# Side-chain changes in a nanobody designed against a Terrimonas ferruginea iron chaperone

The target was an iron chaperone from Terrimonas ferruginea. Its binding site spanned several strands and the adjoining loops and helical segments, combining exposed aromatic residues with a group of basic side chains.

Target sequence: MAFTSIDAYIASCAAEHKEGLEQMRQIIRKAAPGAEEVISYAMPTFRLNDRNLIHFAANKNHIGLYPGPGVIEEFAAETTAYNGSKGSIHFPYDKALPKTLITRMVKAGIRRNEERAAKRAKK

Starting binder, a 125-residue nanobody: QVQLVESGGGSVQAGGSLRLSCVASGDTDRIEAIGWFRQAPGKEREGVAALLIDFGLTYYADSVKGRFTVSLDNAKNTVYLQMNSLKPEDTALYYCAADTEDAGSWDTVDSYDYWGQGTQVTVSA

The two are predicted to dock like this:
Amino acid sequence: MAFTSIDAYIASCAAEHKEGLEQMRQIIRKAAPGAEEVISYAMPTFRLNDRNLIHFAANKNHIGLYPGPGVIEEFAAETTAYNGSKGSIHFPYDKALPKTLITRMVKAGIRRNEERAAKRAKK
Amino acid sequence: QVQLVESGGGSVQAGGSLRLSCVASGDTDRIEAIGWFRQAPGKEREGVAALLIDFGLTYYADSVKGRFTVSLDNAKNTVYLQMNSLKPEDTALYYCAADTEDAGSWDTVDSYDYWGQGTQVTVSA
């Protein structure tokens, strides 16, 4: 089933996961106040400057955050406690979200997004 | 405008491998995702794999998962589809497609607004 909003996406999730997903959404929203909330590629997504900024998703045992591999690499030393991949970081549902760390990662994504937008405008 | 050119198709025996290339040119900064689709005779065009450019996220049809791999070479504006353990049912015309509008679905034809001409893959028993 295709979702049309982050609200609908979270509403479809297991009850015990909804609070963590909403907290993730709110952390990103606060860090990226100009970003638009959408569903893109079946995931909760924030868009900025006509480009996807960051995704998150409800996985079976964790919240997945997808800020892009450049952001993951930038924060590699600070995220050693978390499982993940080249492009993802996994936050277990049963642990508090590290609000400050996530905020810094979102802001790093914003810097990269703004650099891309500025480069596009010069062309 | 975005232009896409596929290459790398051909004939191979079952169990073999091929690597398809999709070279993008033109206004490539607009591309958010590259998808691979295929169309076998008498069938509808179906999504095979996709790659989200900025996030390194990949998607695969269940029928190819574990056998096909999509990857990106940013320096060459090229997306590859590595096809291993090929089966006769993989025989099809393969297309690459670009999503520049963030249409939201990796495997839906209407999500992609630029298309290549296709490259034929034929897998014999």

Residues are numbered sequentially along each chain, without an antibody numbering scheme. All structures and outcomes were predicted by computation, and none was checked by experiment.

In the starting complex, target Tyr41 was surrounded by residues from the nanobody's three binding loops, CDR1, CDR2 and CDR3. Binder Phe55 lay against a target strand, and acidic binder residues paired with target Arg47, Arg51, Arg116 and Lys123. Each mutant was built from and compared with the reference, meaning the best design up to that point.

## 1. S105Y

S105Y versus the reference, initially the starting design: predicted binding was weaker. In CDR3, Ser105 had only grazed target Tyr41, whereas the tyrosine rested against target Ala2. The added contact did not explain the decline, and serine was retained.

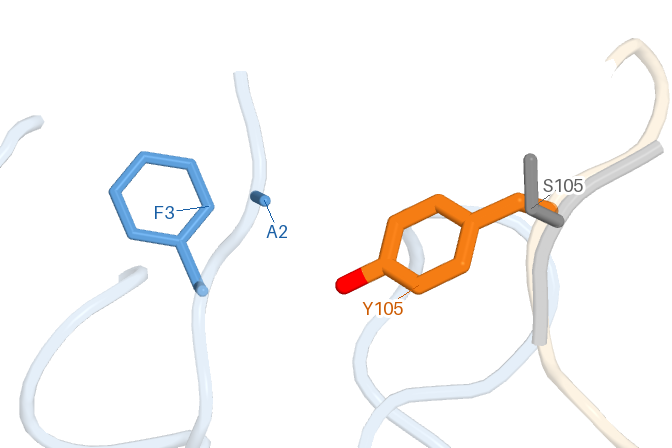
S105Y near target Ala2 and Phe3, with the old side chain in gray, the new one in orange and target residues in blue. Each close-up shows one of several predicted models, with close polar atoms joined by dashes; the text goes by what most predictions agree on, which may be fewer bonds.

## 2. A33P, L57F and Y59I

Were the binder to take on A33P, L57F and Y59I together, the expected result would be weaker binding. In the reference, Ala33 of CDR1 touched target Tyr41. In CDR2, Leu57 lay against target Met43 and Tyr66, and Tyr59 hydrogen-bonded to the backbone of target Tyr41.

The mutant could not be placed reliably on the target and was discarded. Proline may have strained the backbone, or phenylalanine crowded its neighbors, but the effects could not be separated.

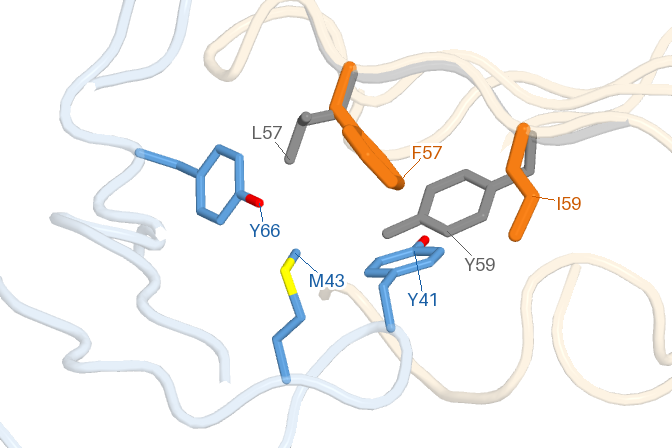
L57F and Y59I near target Tyr41, Met43 and Tyr66, with the mutant superimposed on the reference pose.

## 3. D110G

D110G was about neutral for predicted binding. Neither aspartate nor glycine at this CDR3 position made lasting contact with the target, which probably explained why the charge was dispensable. The change was not adopted.

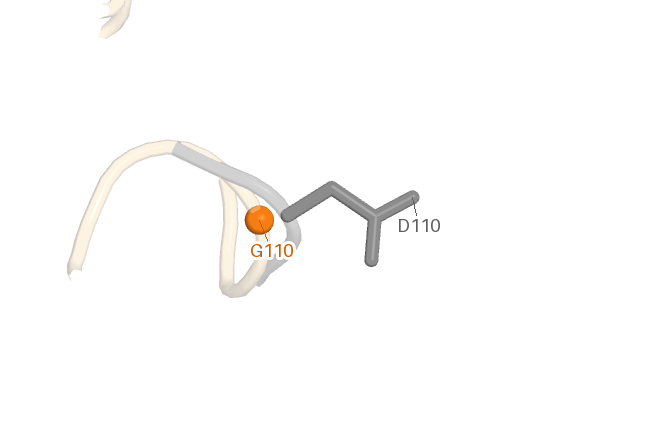
D110G, with no target residue near enough to be shown.

## 4. W106L

According to the structural model, W106L greatly decreased binding to the target. Trp106 in CDR3 had leaned on target Tyr41, and the leucine mutant had no dependable binding orientation. The broad indole ring may have supported the loop's shape as well as that contact, a role a smaller aliphatic group could fill poorly. Tryptophan was kept.

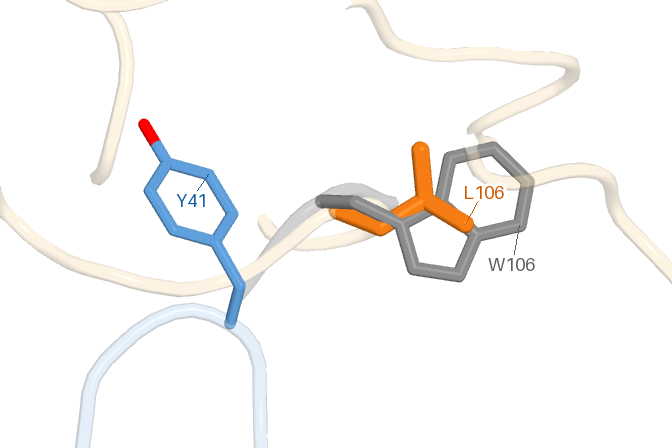
W106L beside target Tyr41.

## 5. D29G

When D29G was examined, computed binding was sharply diminished. Asp29 in CDR1 had formed backbone hydrogen bonds with target Arg51 and Arg116 and a salt bridge with target Lys123. The mutant's placement was uncertain, but glycine removed the charge and probably loosened the backbone behind those bonds. The reference stood.

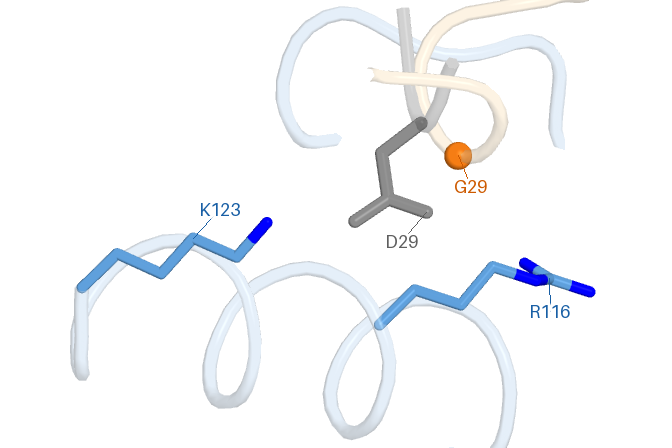
D29G with target Arg116 and Lys123.

## 6. L52I

The modelled grip of the L52I mutant on the target loosened. Leu52 in CDR2 had sat against target Tyr41, and no reliable complex emerged with isoleucine. Because the two residues are isomers, the result suggested that branching closer to the backbone fitted this spot less well. Leucine stayed.

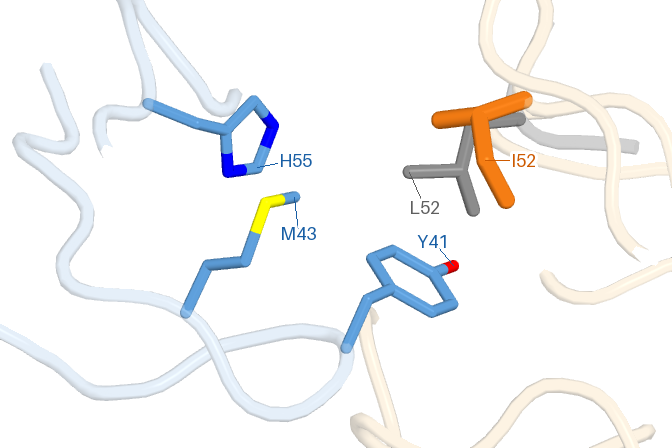
L52I with target Tyr41, Met43 and His55.

## 7. A33V

A33V versus the reference: predicted binding was roughly equivalent. Valine preserved this CDR1 position's contact with target Tyr41, and binder Glu32 gained a hydrogen bond to the backbone of target Asn52. However, binder Leu57 and Trp106 lost their respective contacts with target Met43 and Tyr41. The gains and losses may have cancelled, and alanine was retained.

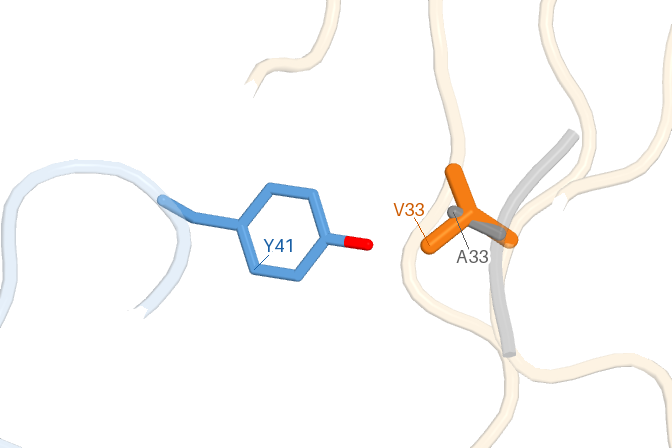
A33V next to target Tyr41.

## 8. Y59L

Were the binder to take on Y59L, essentially no change in binding would be expected. Leucine, lacking a hydroxyl, gave up the CDR2 hydrogen bond to the backbone of target Tyr41 and made no persistent contact. Binder Asp29 also lost its backbone bond to target Arg116. In possible compensation, binder Ala103 settled against target Tyr41 and bonded to it backbone to backbone. The change was not carried forward.

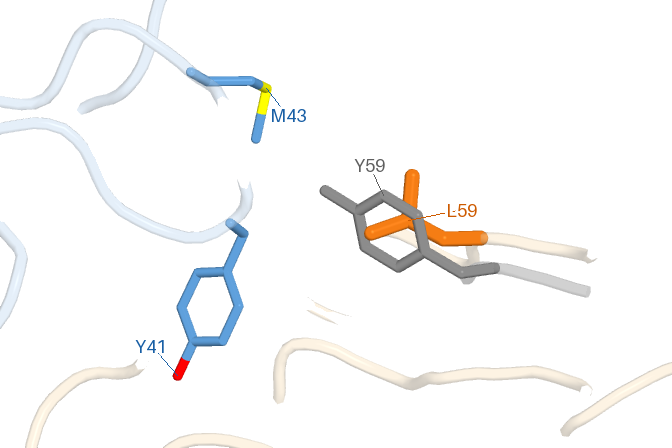
Y59L with target Tyr41 and Met43.

## 9. F55L

F55L was unfavorable for predicted binding. Phe55 in CDR2 had covered target Asn52, Leu53, Ile54 and His55 along a strand, as well as target Pro67. The mutant could not be positioned with confidence, plausibly because leucine lacked the flat area needed to span this patch. Phenylalanine remained.

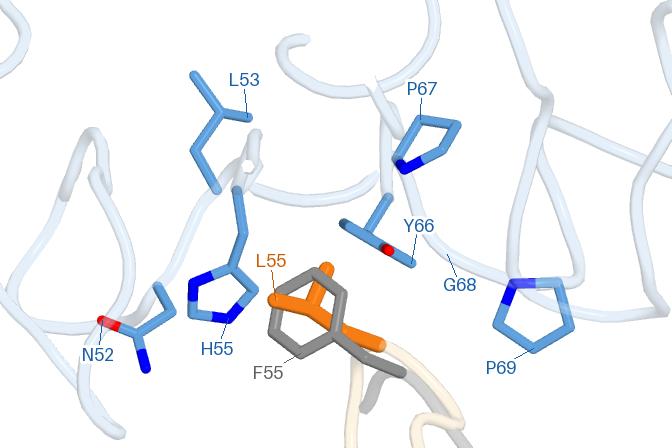
F55L among target Asn52, Leu53, His55, Tyr66 and Pro67.

## 10. R30S

According to the structural model, R30S left binding about the same. Arg30 in CDR1 only brushed target Arg51, and serine was similarly marginal against target Arg51 and Arg120. The long cationic side chain therefore appeared inessential, but removing it brought no clear gain and the reference was unchanged.

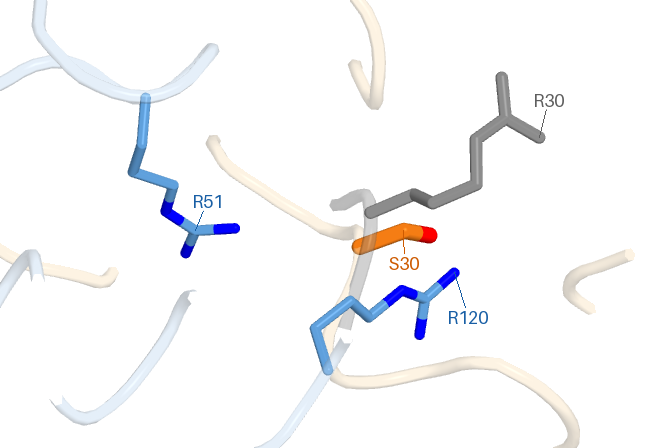
R30S near target Arg51 and Arg120.

## 11. R30K

R30K was examined at the same position, and predicted binding was diminished. Lysine, like arginine, made only glancing contact with target Arg51. The contacts did not explain why this conservative change was costly when serine was tolerated. Arginine was kept.

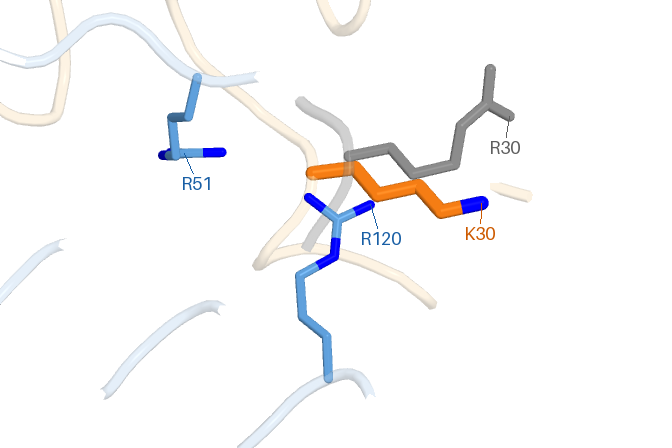
R30K near target Arg51 and Arg120.

## 12. D102W

The computed grip of the D102W mutant loosened drastically. Asp102 in CDR3 had hydrogen-bonded to target Ser40 and Asn52 while lying against target Arg47 in a salt bridge. No trustworthy pose was obtained with tryptophan, which was probably too bulky for this polar site and could not replace the carboxylate. The mutant was rejected.

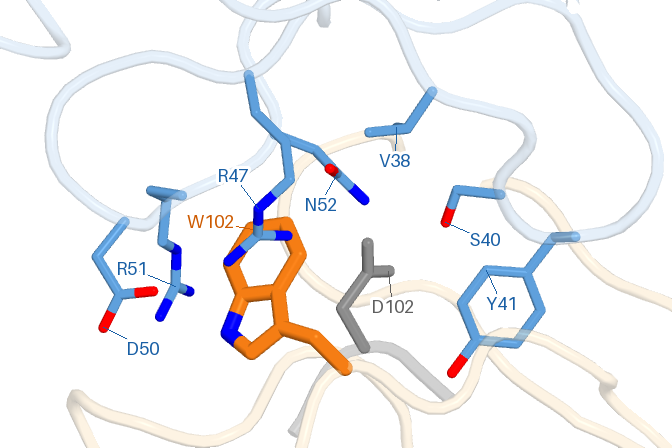
D102W superimposed on the reference pose, with target residues including Ser40, Arg47 and Asn52.

## 13. G56D

G56D versus the reference: predicted binding was stronger. Gly56 in CDR2 had made no stable contact, whereas aspartate reached target Pro69. Binder Asp29 also gained a salt bridge with target Arg116. The new side chain apparently extended the interface, and its charge may have suited nearby target Lys86. This mutant became the reference.

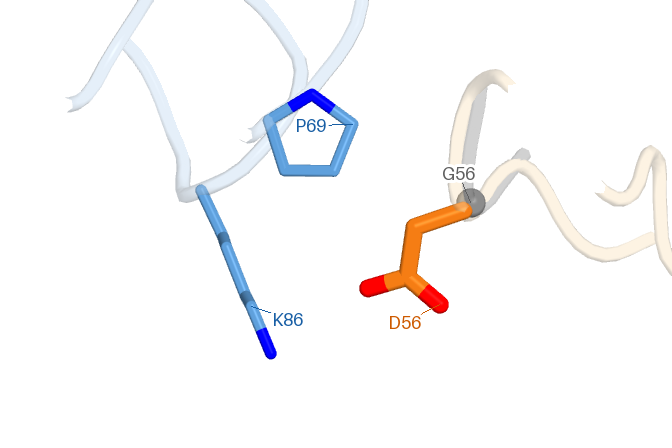
G56D with target Pro69 and Lys86.

## 14. F55W

Were the binder to take on F55W, the predicted result would be a large loss of binding. Phenylalanine had fitted against target Asn52 through His55 and Pro67, but the tryptophan mutant had no well-defined placement. Together with F55L, this suggested a patch matched to a phenyl ring, with leucine too small and tryptophan too large. The change was dropped.

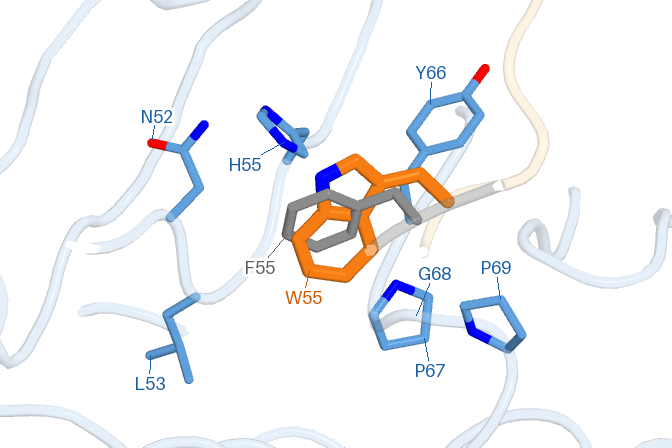
F55W among target Asn52, Leu53, His55, Tyr66 and Pro67.

## 15. G104K

G104K was favorable for modelled binding. Gly104 in CDR3 had bonded backbone to backbone with target Tyr41, and lysine extended this pairing to target Ala42. Binder Ala103 also gained backbone bonding and close contact with target Tyr41. Meanwhile, binder Trp106 lost its contact with that tyrosine, and binder Asp29 its backbone bond to target Arg116.

Since the new bonds involved the main chain, the benefit may have come from restraining a flexible loop more than from adding charge. G104K joined G56D in the reference.

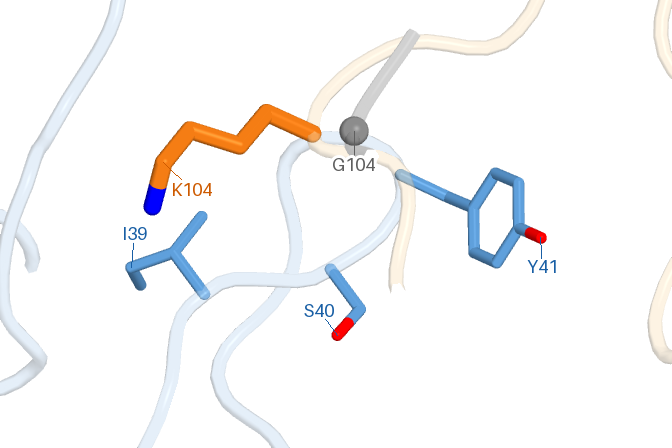
G104K alongside target Ile39, Ser40 and Tyr41.

## 16. S105Y

According to the structural model, S105Y increased binding when added to G56D and G104K. Serine had only skimmed target Tyr41, whereas tyrosine lay against target Ala2 and Ala42 and hydrogen-bonded to the backbone of target Phe3. Elsewhere, binder Phe55 exchanged contact with target Ile54 for target Gly68. Binder Tyr59 gained a hydrogen bond to the target backbone at Tyr41, while binder Glu32 lost one at Asn52.

The same change had been unfavorable in the starting design. The adjacent binder Lys104 may have positioned CDR3 so that the ring and hydroxyl could engage, although its role was not separated from that of G56D. S105Y was carried forward.

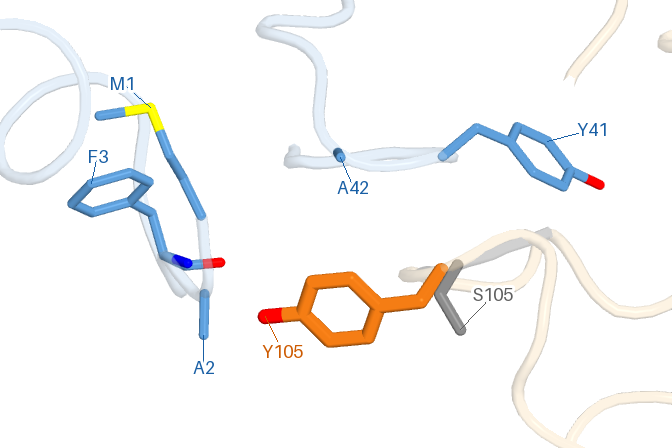
S105Y with target Met1, Ala2, Phe3, Tyr41 and Ala42.

## 17. I34M, D99A and E101K

I34M, D99A and E101K were examined together, and predicted binding was enhanced. Position 34 in CDR1 had no sustained target contact before or after. In CDR3, D99A replaced a hydrogen bond to target Tyr41 with a faint touch, and Lys101 just reached that tyrosine, where Glu101 had made no steady contact. Binder Ala33 and Tyr59 lost their interactions with target Tyr41, and binder Phe55 its contact with target Gly68.

These contacts did not account for the gain, and no single change could be credited. All three were adopted.

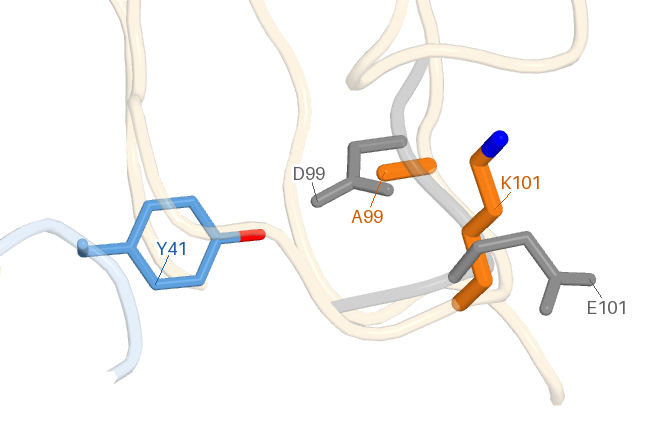
D99A and E101K beside target Tyr41.

## The final design and the target's preferences

The best design carried I34M, G56D, D99A, E101K, G104K and S105Y. It was predicted to bind far better than the starting nanobody, and its interface was modelled with confidence.

Final sequence: QVQLVESGGGSVQAGGSLRLSCVASGDTDRIEAMGWFRQAPGKEREGVAALLIDFDLTYYADSVKGRFTVSLDNAKNTVYLQMNSLKPEDTALYYCAAATKDAKYWDTVDSYDYWGQGTQVTVSA

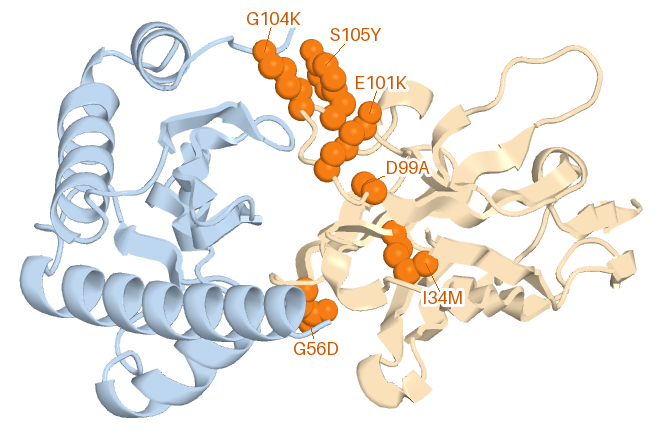
The whole final complex, with the target in pale blue, the binder in pale orange and side chains that differ from the start as orange spheres.

The predictions favored acidic binder residues facing the target's basic side chains. In the final complex, binder Glu32 and Asp102 paired with target Arg47, binder Asp54 with target Arg51 and Arg116, binder Asp56 with target Lys86, and binder Asp29 with target Lys119.

They also favored closely fitted nonpolar side chains: phenylalanine at binder position 55 against the target strand, leucine at 52 against target Tyr41, and tryptophan at 106, although its direct contact did not persist. In CDR3, they favored backbone pairing of Ala103 and Lys104 with the target's Tyr41 and Ala42 loop. Tyrosine at binder position 105, reaching the target's N-terminus, helped only once Asp56 and Lys104 were present.

The changes to avoid, on these predictions, were glycine at binder position 29, tryptophan at 102, leucine at 106, a smaller or larger residue at 55, and the seemingly mild L52I and R30K.